# Redesigning a minibinder for a TRASH domain-containing protein

What is the target? It is a TRASH domain-containing protein from Thermoprotei, a group of archaea, and the sequence shown may be just one domain of it.

Target sequence: MPRCSVCGKVFPEGQGIYVKVRNKEIFFHKKTCATKFLRELLPLLGQECMGAVESVLDSFSKAIEEKKREKRLPGT

The binder is an 82-residue minibinder.

Starting binder sequence: SDDDEDVDVDKLSDEDLDRVIAKLARKATRILLPLVEGVPELRDKVIKGGRKISKASGDERAKLAIELAVSINADLAEAAAS

Structure prediction before any mutation:
Amino acid sequence: MPRCSVCGKVFPEGQGIYVKVRNKEIFFHKKTCATKFLRELLPLLGQECMGAVESVLDSFSKAIEEKKREKRLPGT
Amino acid sequence: SDDDEDVDVDKLSDEDLDRVIAKLARKATRILLPLVEGVPELRDKVIKGGRKISKASGDERAKLAIELAVSINADLAEAAAS
Repeated sequence: MPRCSVCGKVFPEGQGIYVKVRNKEIFFHKKTCATKFLRELLPLLGQECMGAVESVLDSFSKAIEEKKREKRLPGT
Repeated sequence: SDDDEDVDVDKLSDEDLDRVIAKLARKATRILLPLVEGVPELRDKVIKGGRKISKASGDERAKLAIELAVSINADLAEAAAS
């Protein structure tokens, strides 16, 4: 089942929004997640960032991992 | 600042969200067009993509806007690598 690239939620294939360009696959479980991605992407494109898409994906991936750690309390 | 960058999209009505998507999609086209001005094939792709986006709404508009931006970014990265 696909996992949203923005919020990390798992959702059924055929639901949500799917973007594939070359070897990059980007999944959004709903419109608000796609909107957040697009909003973060645009300023990077305007600043001539090569790899702006990768930067936005990494930023959301780090935020997803941080939410997982907060639920488990750091330092055990 | 206090524009689209600060808006909590999770709290918007569907109508307000669709207006934000439309605004971001127009901004995407405005940003992409000068980046591809010297590459006729890519410029045509941005213009045609912008037309499709303006005719779409909801999920489809968001999808098309992201597809265009991601595709052009990939094409520019390839051009820079050669």

Where does the starting binder sit? Its first and third helices, plus the loop before helix 1, cover a target helix running from about Lys31 to Leu45 and the neighbouring strands. Binder residues Leu24, Ile31 and Ile66 supply greasy contacts; target residues Phe28, Phe37, Leu38, Leu42 and Leu45 receive many of them. Around this core, binder acids face target bases: Asp10 pairs with Lys36, Asp14 and Asp18 with Lys31, and Asp75 and Glu78 with Arg22.

How are the swaps judged? No assay was run: the structures and the effects on binding are all a model's predictions. Each round changes the best design so far, and a swap is carried forward only if the result is predicted to bind better.

## Round 1: L32V + N73M + A74H

Does L32V + N73M + A74H, one swap on helix 1 and two on helix 3, give this binder better affinity for the target than the best design so far has?

Result: No, poorer predicted affinity; the starting design stays the best so far. Val32 barely touches target Leu45, as Leu32 did. Met73 trades Val53 for Leu41 and Cys49 while keeping Leu45. His74 hydrogen-bonds to Arg22 and reaches Met50, but binder Asp75 loses its salt bridge with that same arginine. That lost charge pairing may matter, though the three swaps can't be separated.

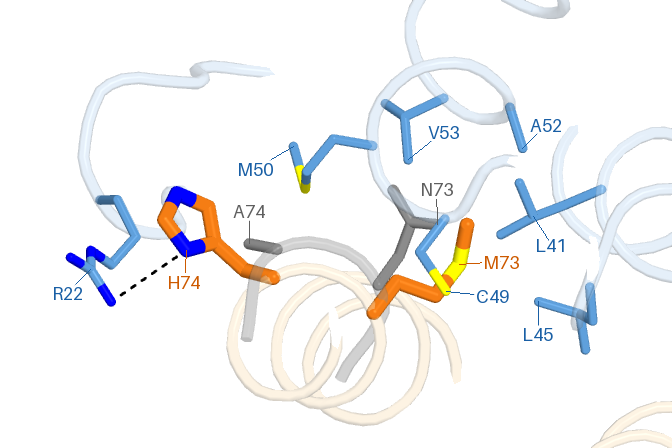
Close-up of N73M and A74H, with the old side chains in gray, the new ones in orange and target residues, including Arg22, Leu45 and Val53, in blue. Throughout, dashed lines are the polar contacts of just the one model drawn; the text goes by what most predictions agree on, which may be fewer bonds.

## Round 2: I31A

How would you describe the impact of I31A, a trim on helix 1, on binding?

Result: Negligible, most likely, so the best design so far is unchanged. Ile31 packs on target Leu42 and Leu45; the smaller Ala31 keeps only Leu45. Binder Leu32 and Leu35 now pack on Leu45 too, which may make up for the lost bulk.

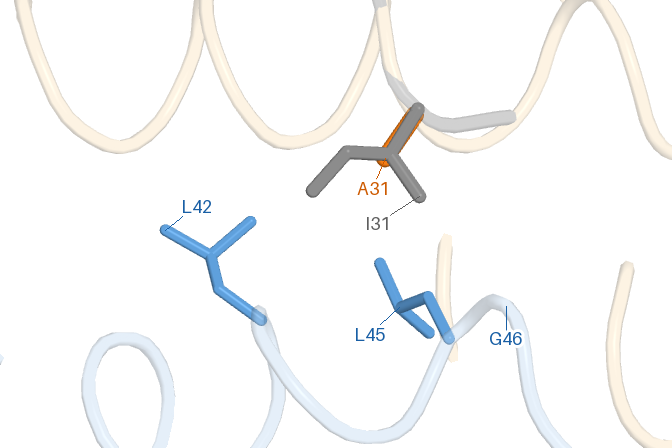
Close-up of I31A beside target residues Leu42, Leu45 and Gly46.

## Round 3: L76M

Briefly: L76M, late in helix 3, and binding?

Result: No predicted effect, and the swap is not carried forward. Leu76 only grazes target Met50, whereas Met76 packs on Cys49. Both side chains are greasy and similar in size, so a small change is plausible at this lightly used position.

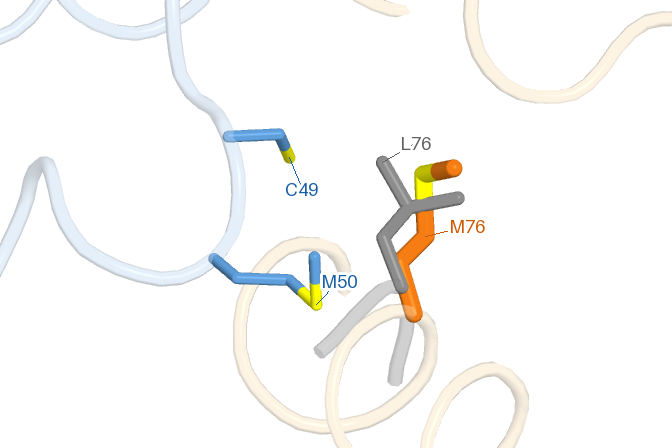
Close-up of L76M beside target residues Cys49 and Met50.

## Round 4: I66F

Does I66F, in the middle of helix 3, give this binder better affinity for the target than the best design so far has?

Result: No, far poorer predicted affinity; the best design so far stands. Ile66 sits among target Val19, Phe28, Ala34, Phe37 and Leu38. Phe66 keeps Val19 and both phenylalanines and adds Ile26 and Leu41, but leaves Ala34 and Leu38. Nearby, binder Asn73 lets go of Val53 and Ala74 lets go of Arg22. The larger ring is probably too big for this spot.

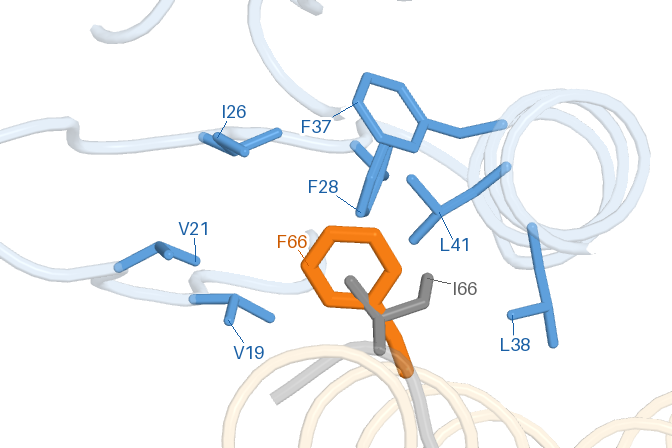
Close-up of I66F among target residues including Val19, Phe28, Phe37 and Leu38.

## Round 5: L17N + D18L + I31N

How would you describe the impact of L17N + D18L + I31N, all on helix 1, on binding?

Result: Negative, most likely, and none of the three is kept. Leu17 packs on target Lys31, Thr32 and Thr35; Asn17 holds Thr32 and hydrogen-bonds to Thr35. Leu18 touches nothing steadily, where Asp18 forms a salt bridge with Lys31. Asn31 swaps greasy packing on Leu42 and Leu45 for a hydrogen bond to the backbone of Leu42. Losing charge at one position and grease at two others probably hurts, but the shares are unknown.

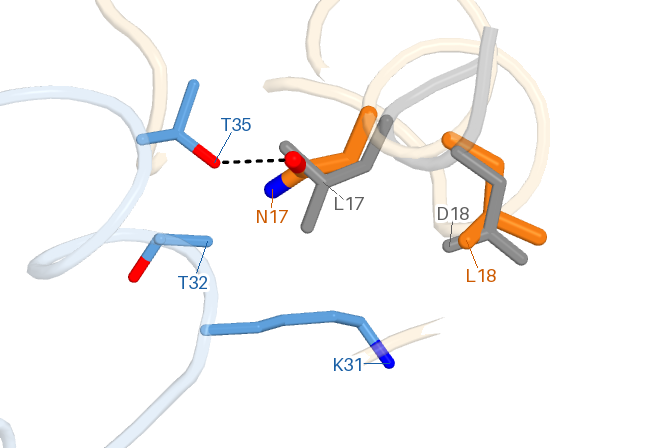
Close-up of L17N and D18L beside target residues Lys31, Thr32 and Thr35.

## Round 6: K11E

Briefly: K11E, in the loop before helix 1, and binding?

Result: No predicted effect; the best design so far keeps Lys11. Neither Lys11 nor Glu11 has a steady contact with the target. Even a full reversal of charge seems to matter little this far from a partner.

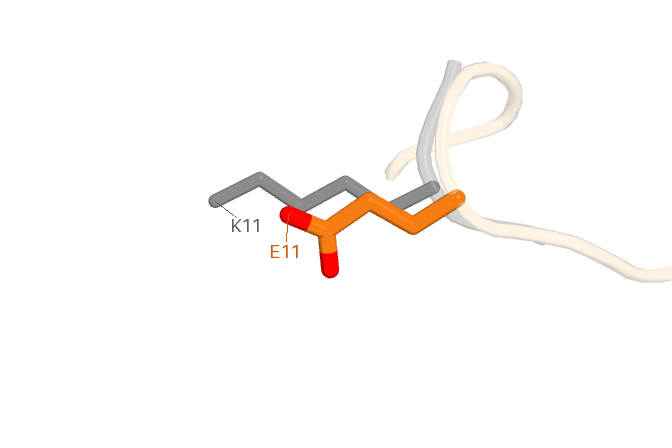
Close-up of K11E, where no target residue is close enough to be drawn.

## Round 7: L24R

Does L24R, midway along helix 1, give this binder better affinity for the target than the best design so far has?

Result: No, poorer predicted affinity, so Leu24 stays. Leu24 packs on target Leu38, Arg39 and Leu42. Arg24 keeps all three, adds Thr35 and hydrogen-bonds to that residue's backbone. On paper it gains contacts, yet it also brings a positive charge close to Arg39, and that repulsion may be part of the cost. The salt bridge from binder Asp18 to Lys31 is lost as well.

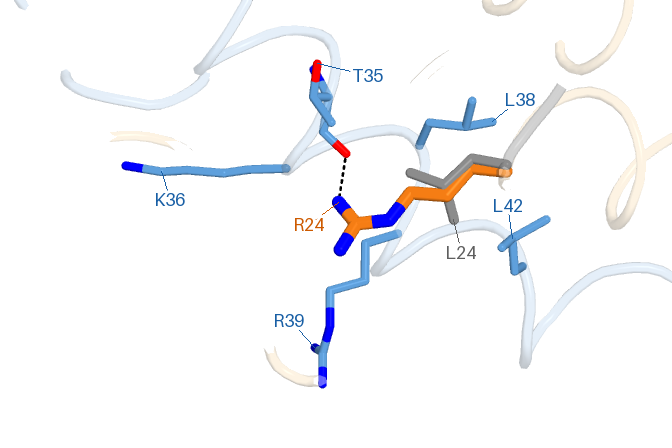
Close-up of L24R beside target residues Thr35, Lys36, Leu38, Arg39 and Leu42.

## Round 8: L17F

How would you describe the impact of L17F, near the start of helix 1, on binding?

Result: Negative, most likely; the best design so far is unchanged. Leu17 packs on target Lys31, Thr32 and Thr35, and Phe17 drops Thr35. Its neighbours suffer too: Asp18 loses its salt bridge with Lys31, and Ile21 its packing on the same lysine. The bulkier ring probably fits less well here.

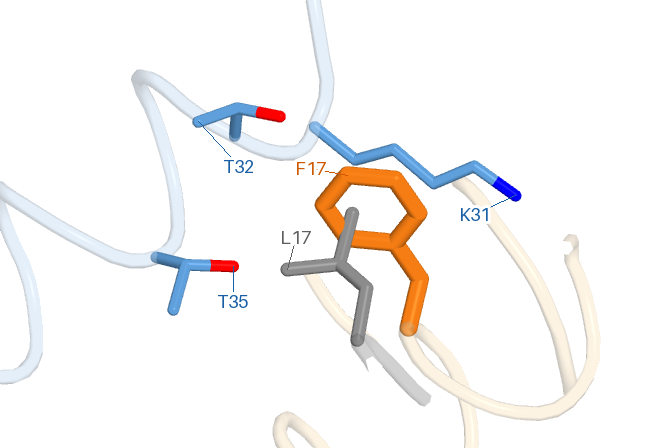
Close-up of L17F beside target residues Lys31, Thr32 and Thr35.

## Round 9: N73H

Briefly: N73H, on helix 3, and binding?

Result: Improves it, by prediction, and the swap is carried forward: the best design so far now has His73. Asn73 packs on target Leu45 and Val53. His73 keeps both, adds Gly51 and Ala52, and its side chain hydrogen-bonds to the backbone of those two. A larger side chain that is still polar seems to suit this loop.

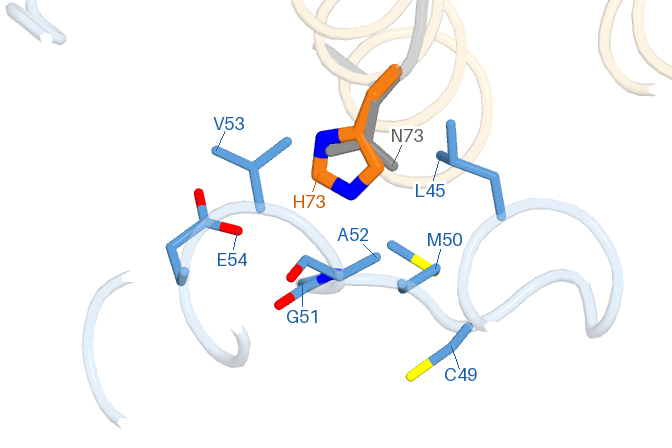
Close-up of N73H beside target residues including Leu45, Gly51, Ala52 and Val53.

## Round 10: D14S + L32K + D75V

Does D14S + L32K + D75V, two swaps on helix 1 and one on helix 3, give this binder better affinity for the target than the best design so far has?

Result: No, far poorer predicted affinity; the His73 design stands. Asp14 and Asp75 hold salt bridges with target Lys31 and Arg22, and neither Ser14 nor Val75 makes a steady contact. Lys32 gives up a faint touch on Leu45. The whole binder shifts, and the backbone hydrogen bonds from Asp4 and Val7 to Arg39 disappear. Removing two acids that face a basic target is a likely cause, though no single swap can be blamed.

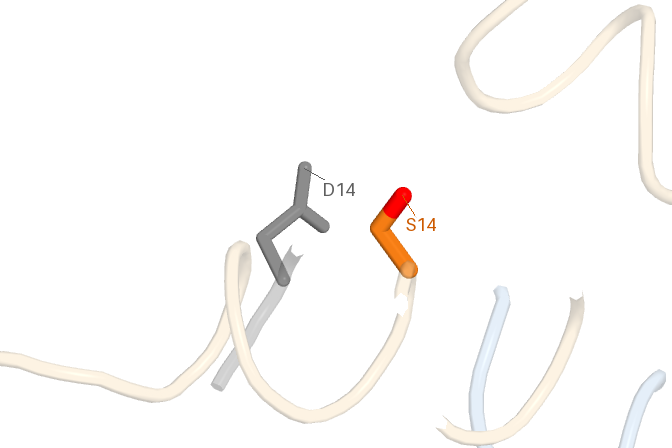
Close-up of D14S, with the old binder laid onto the new pose and no target residue close enough to be drawn.

## Round 11: I66M

How would you describe the impact of I66M, in the middle of helix 3, on binding?

Result: Strongly negative, most likely, so Ile66 remains. Met66 keeps target Phe28, Ala34, Phe37 and Leu38 but loses Val19. Elsewhere, the salt bridge between binder Asp75 and Arg22 goes. Methionine is as greasy as this spot could ask for, so its longer shape may be the problem, as the size of phenylalanine may have been.

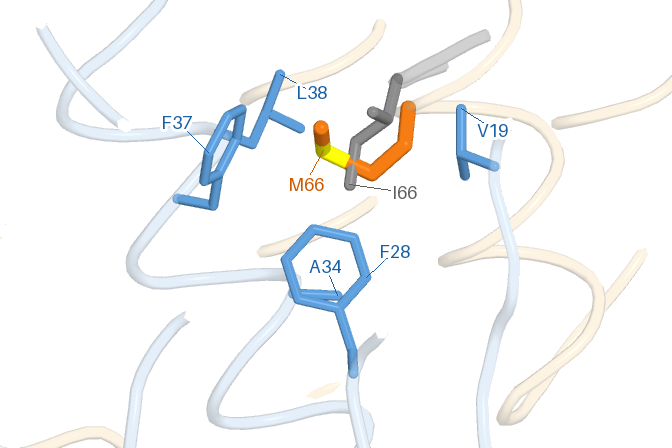
Close-up of I66M beside target residues Val19, Phe28, Ala34, Phe37 and Leu38.

## Round 12: L24W

Briefly: L24W, midway along helix 1, and binding?

Result: Impairs it, by prediction, and Leu24 is retained. Trp24 keeps target Leu38, Arg39 and Leu42 and adds Thr35. Meanwhile binder Asp14 loses its salt bridge with Lys31, and Asp4 its backbone hydrogen bond to Arg39. Charge cannot explain this one; the sheer bulk of tryptophan may disturb its surroundings.

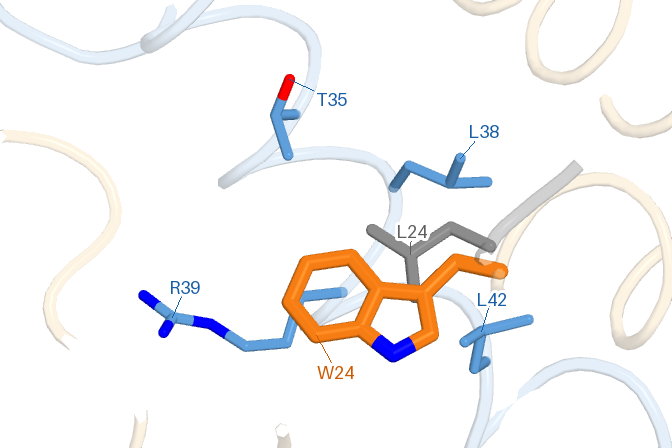
Close-up of L24W beside target residues Thr35, Leu38, Arg39 and Leu42.

## Round 13: A65T + I66T + A74Y

Does A65T + I66T + A74Y, all on helix 3, give this binder better affinity for the target than the best design so far has?

Result: Yes, better predicted affinity, and all three swaps join His73 in the new best design so far. Thr65 packs on target Leu38, which Ala65 barely reached. Thr66 keeps Val19, Phe28 and Phe37 but gives up Ala34 and Leu38. Ala74 packs only on Arg22; Tyr74 adds Lys24, Val53 and Glu54, with a hydrogen bond to Glu54. The tyrosine's wider reach is a plausible source of the gain, but the swaps came together and the credit stays shared.

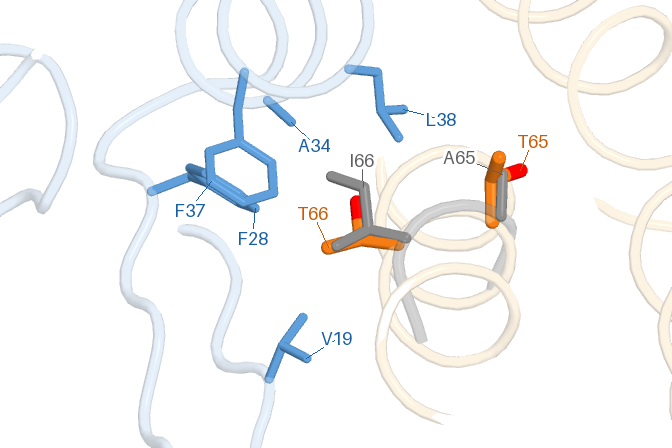
Close-up of I66T and A65T beside target residues Val19, Phe28, Ala34, Phe37 and Leu38.

## Round 14: I31N

How would you describe the impact of I31N, on helix 1, on binding?

Result: Strongly negative, most likely; the best design so far keeps Ile31. Ile31 packs on target Leu42 and Leu45, while Asn31 barely reaches Leu42. A polar amide probably sits badly against two leucines. Alanine, tried here in an earlier version, is small but still greasy, and it cost little.

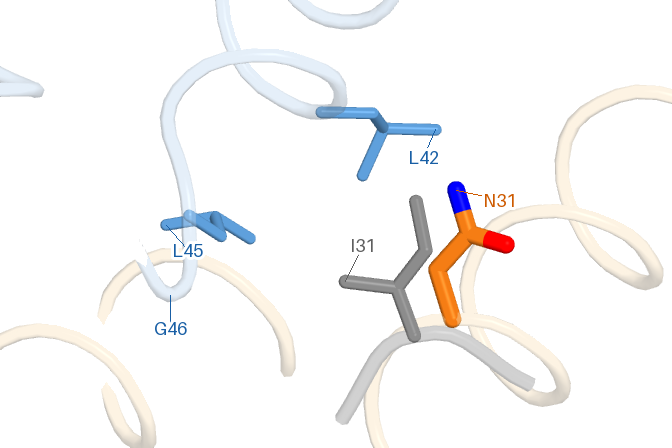
Close-up of I31N beside target residues Leu42, Leu45 and Gly46.

## Round 15: I21F

Briefly: I21F, on helix 1, and binding?

Result: Impairs it, by prediction, so Ile21 stays. Ile21 packs on target Lys31; Phe21 turns to Ala34, Thr35 and Leu38 instead. Binder Asp14 loses its salt bridge with Lys31, and Lys27 its packing on Leu42. The larger ring gains greasy contacts of its own but may upset those around it.

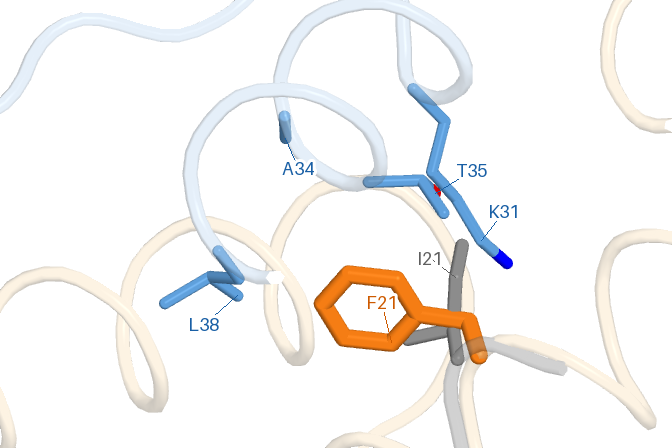
Close-up of I21F beside target residues Lys31, Ala34, Thr35 and Leu38.

## Round 16: D75F

Does D75F, near the end of helix 3, give this binder better affinity for the target than the best design so far has?

Result: No, far poorer predicted affinity, and Asp75 is kept. Asp75 forms a salt bridge with target Arg22, which Phe75 barely touches. An uncharged ring cannot replace that pairing, which is the likeliest reason for the drop.

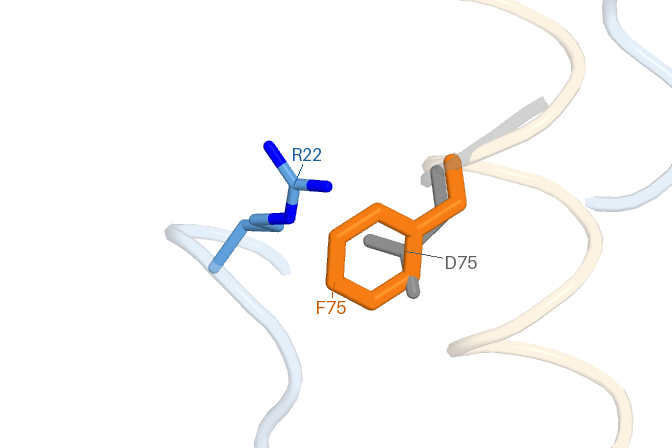
Close-up of D75F beside target residue Arg22.

## Round 17: Y74N

How would you describe the impact of Y74N, on helix 3, on binding?

Result: Strongly negative, most likely; the best design so far keeps Tyr74. Tyr74 packs on target Arg22, Lys24, Val53 and Glu54 and hydrogen-bonds to Glu54. Asn74 retains only Arg22. Binder His73 picks up contacts with Cys49, but they don't rescue the design. The smaller side chain probably can't span the same patch.

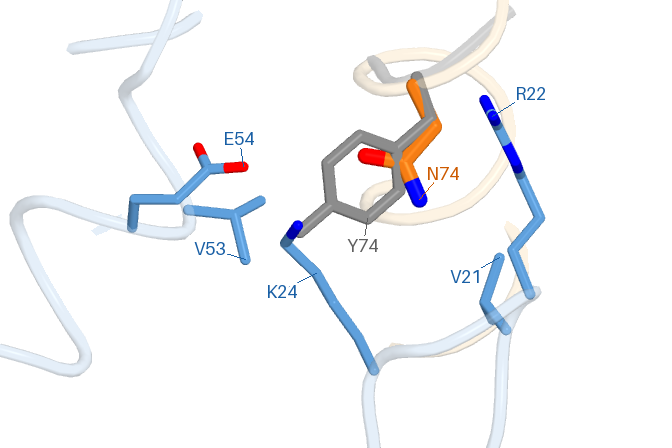
Close-up of Y74N beside target residues Val21, Arg22, Lys24, Val53 and Glu54.

## Round 18: A69Y

Briefly: A69Y, on helix 3, and binding?

Result: Impairs it badly, by prediction, and Ala69 stays. Ala69 barely touches target Leu41, Leu42 and Leu45; Tyr69 packs on Leu38. Around it, binder Ile21 loses Lys31 and Ala28 loses Leu42. So large a side chain probably crowds a close-fitting part of the interface.

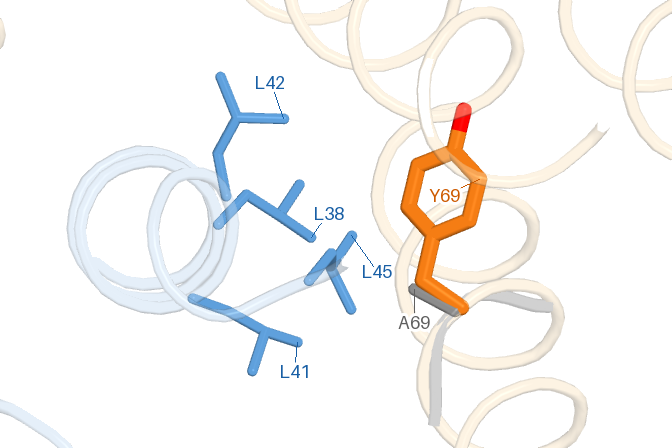
Close-up of A69Y beside target residues Leu38, Leu41, Leu42 and Leu45.

## The final design

Which design comes out on top? The one that carries N73H + A65T + I66T + A74Y, predicted to bind far better than the starting design.

Final binder sequence: SDDDEDVDVDKLSDEDLDRVIAKLARKATRILLPLVEGVPELRDKVIKGGRKISKASGDERAKLTTELAVSIHYDLAEAAAS

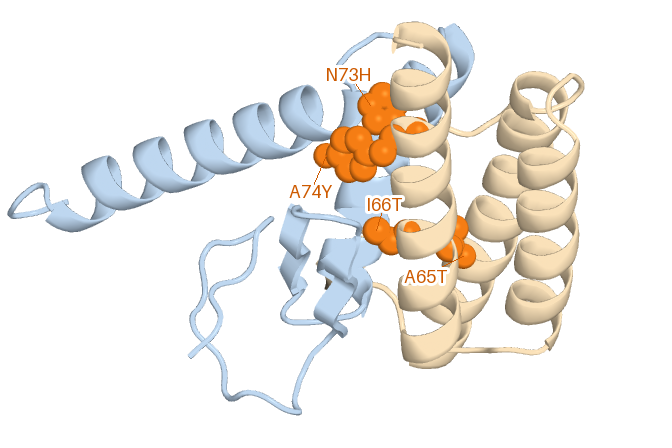
The whole final complex, with the target in pale blue, the binder in pale orange and the side chains that differ from the start as orange spheres.

## What this target wants from a binder

Which positions carry the interface? On helix 3, the predictions favor histidine at 73, facing the Gly51–Val53 stretch, and tyrosine at 74, spanning Arg22 to Glu54. Replacing that tyrosine with asparagine is costly; the histidine swap helps on its own.

What belongs in the greasy core? Position 66 seems to want a compact side chain. Phenylalanine and methionine both fare far worse than isoleucine, while threonine is accepted in a winning trio, so its own effect is unknown. On helix 1, leucine at 17 and 24 and isoleucine at 21 beat the larger side chains tried there. Position 31 tolerates alanine but not asparagine, so it should stay greasy. Alanine at 69 should stay small.

Where does charge matter? The target offers Lys31, Lys36, Arg39 and Arg22, so acids suit the rim. Asp75 has the clearest support, since losing it to phenylalanine is very costly. Asp14 and Asp18 were replaced only alongside other swaps, so their value is likely but not isolated.

What should be avoided? Extra bulk on the closely packed helix faces, a positive charge near Arg39, and polar side chains against Leu42 and Leu45. More contacts alone are no guide: L24R and L24W both gain some and are still predicted to bind worse.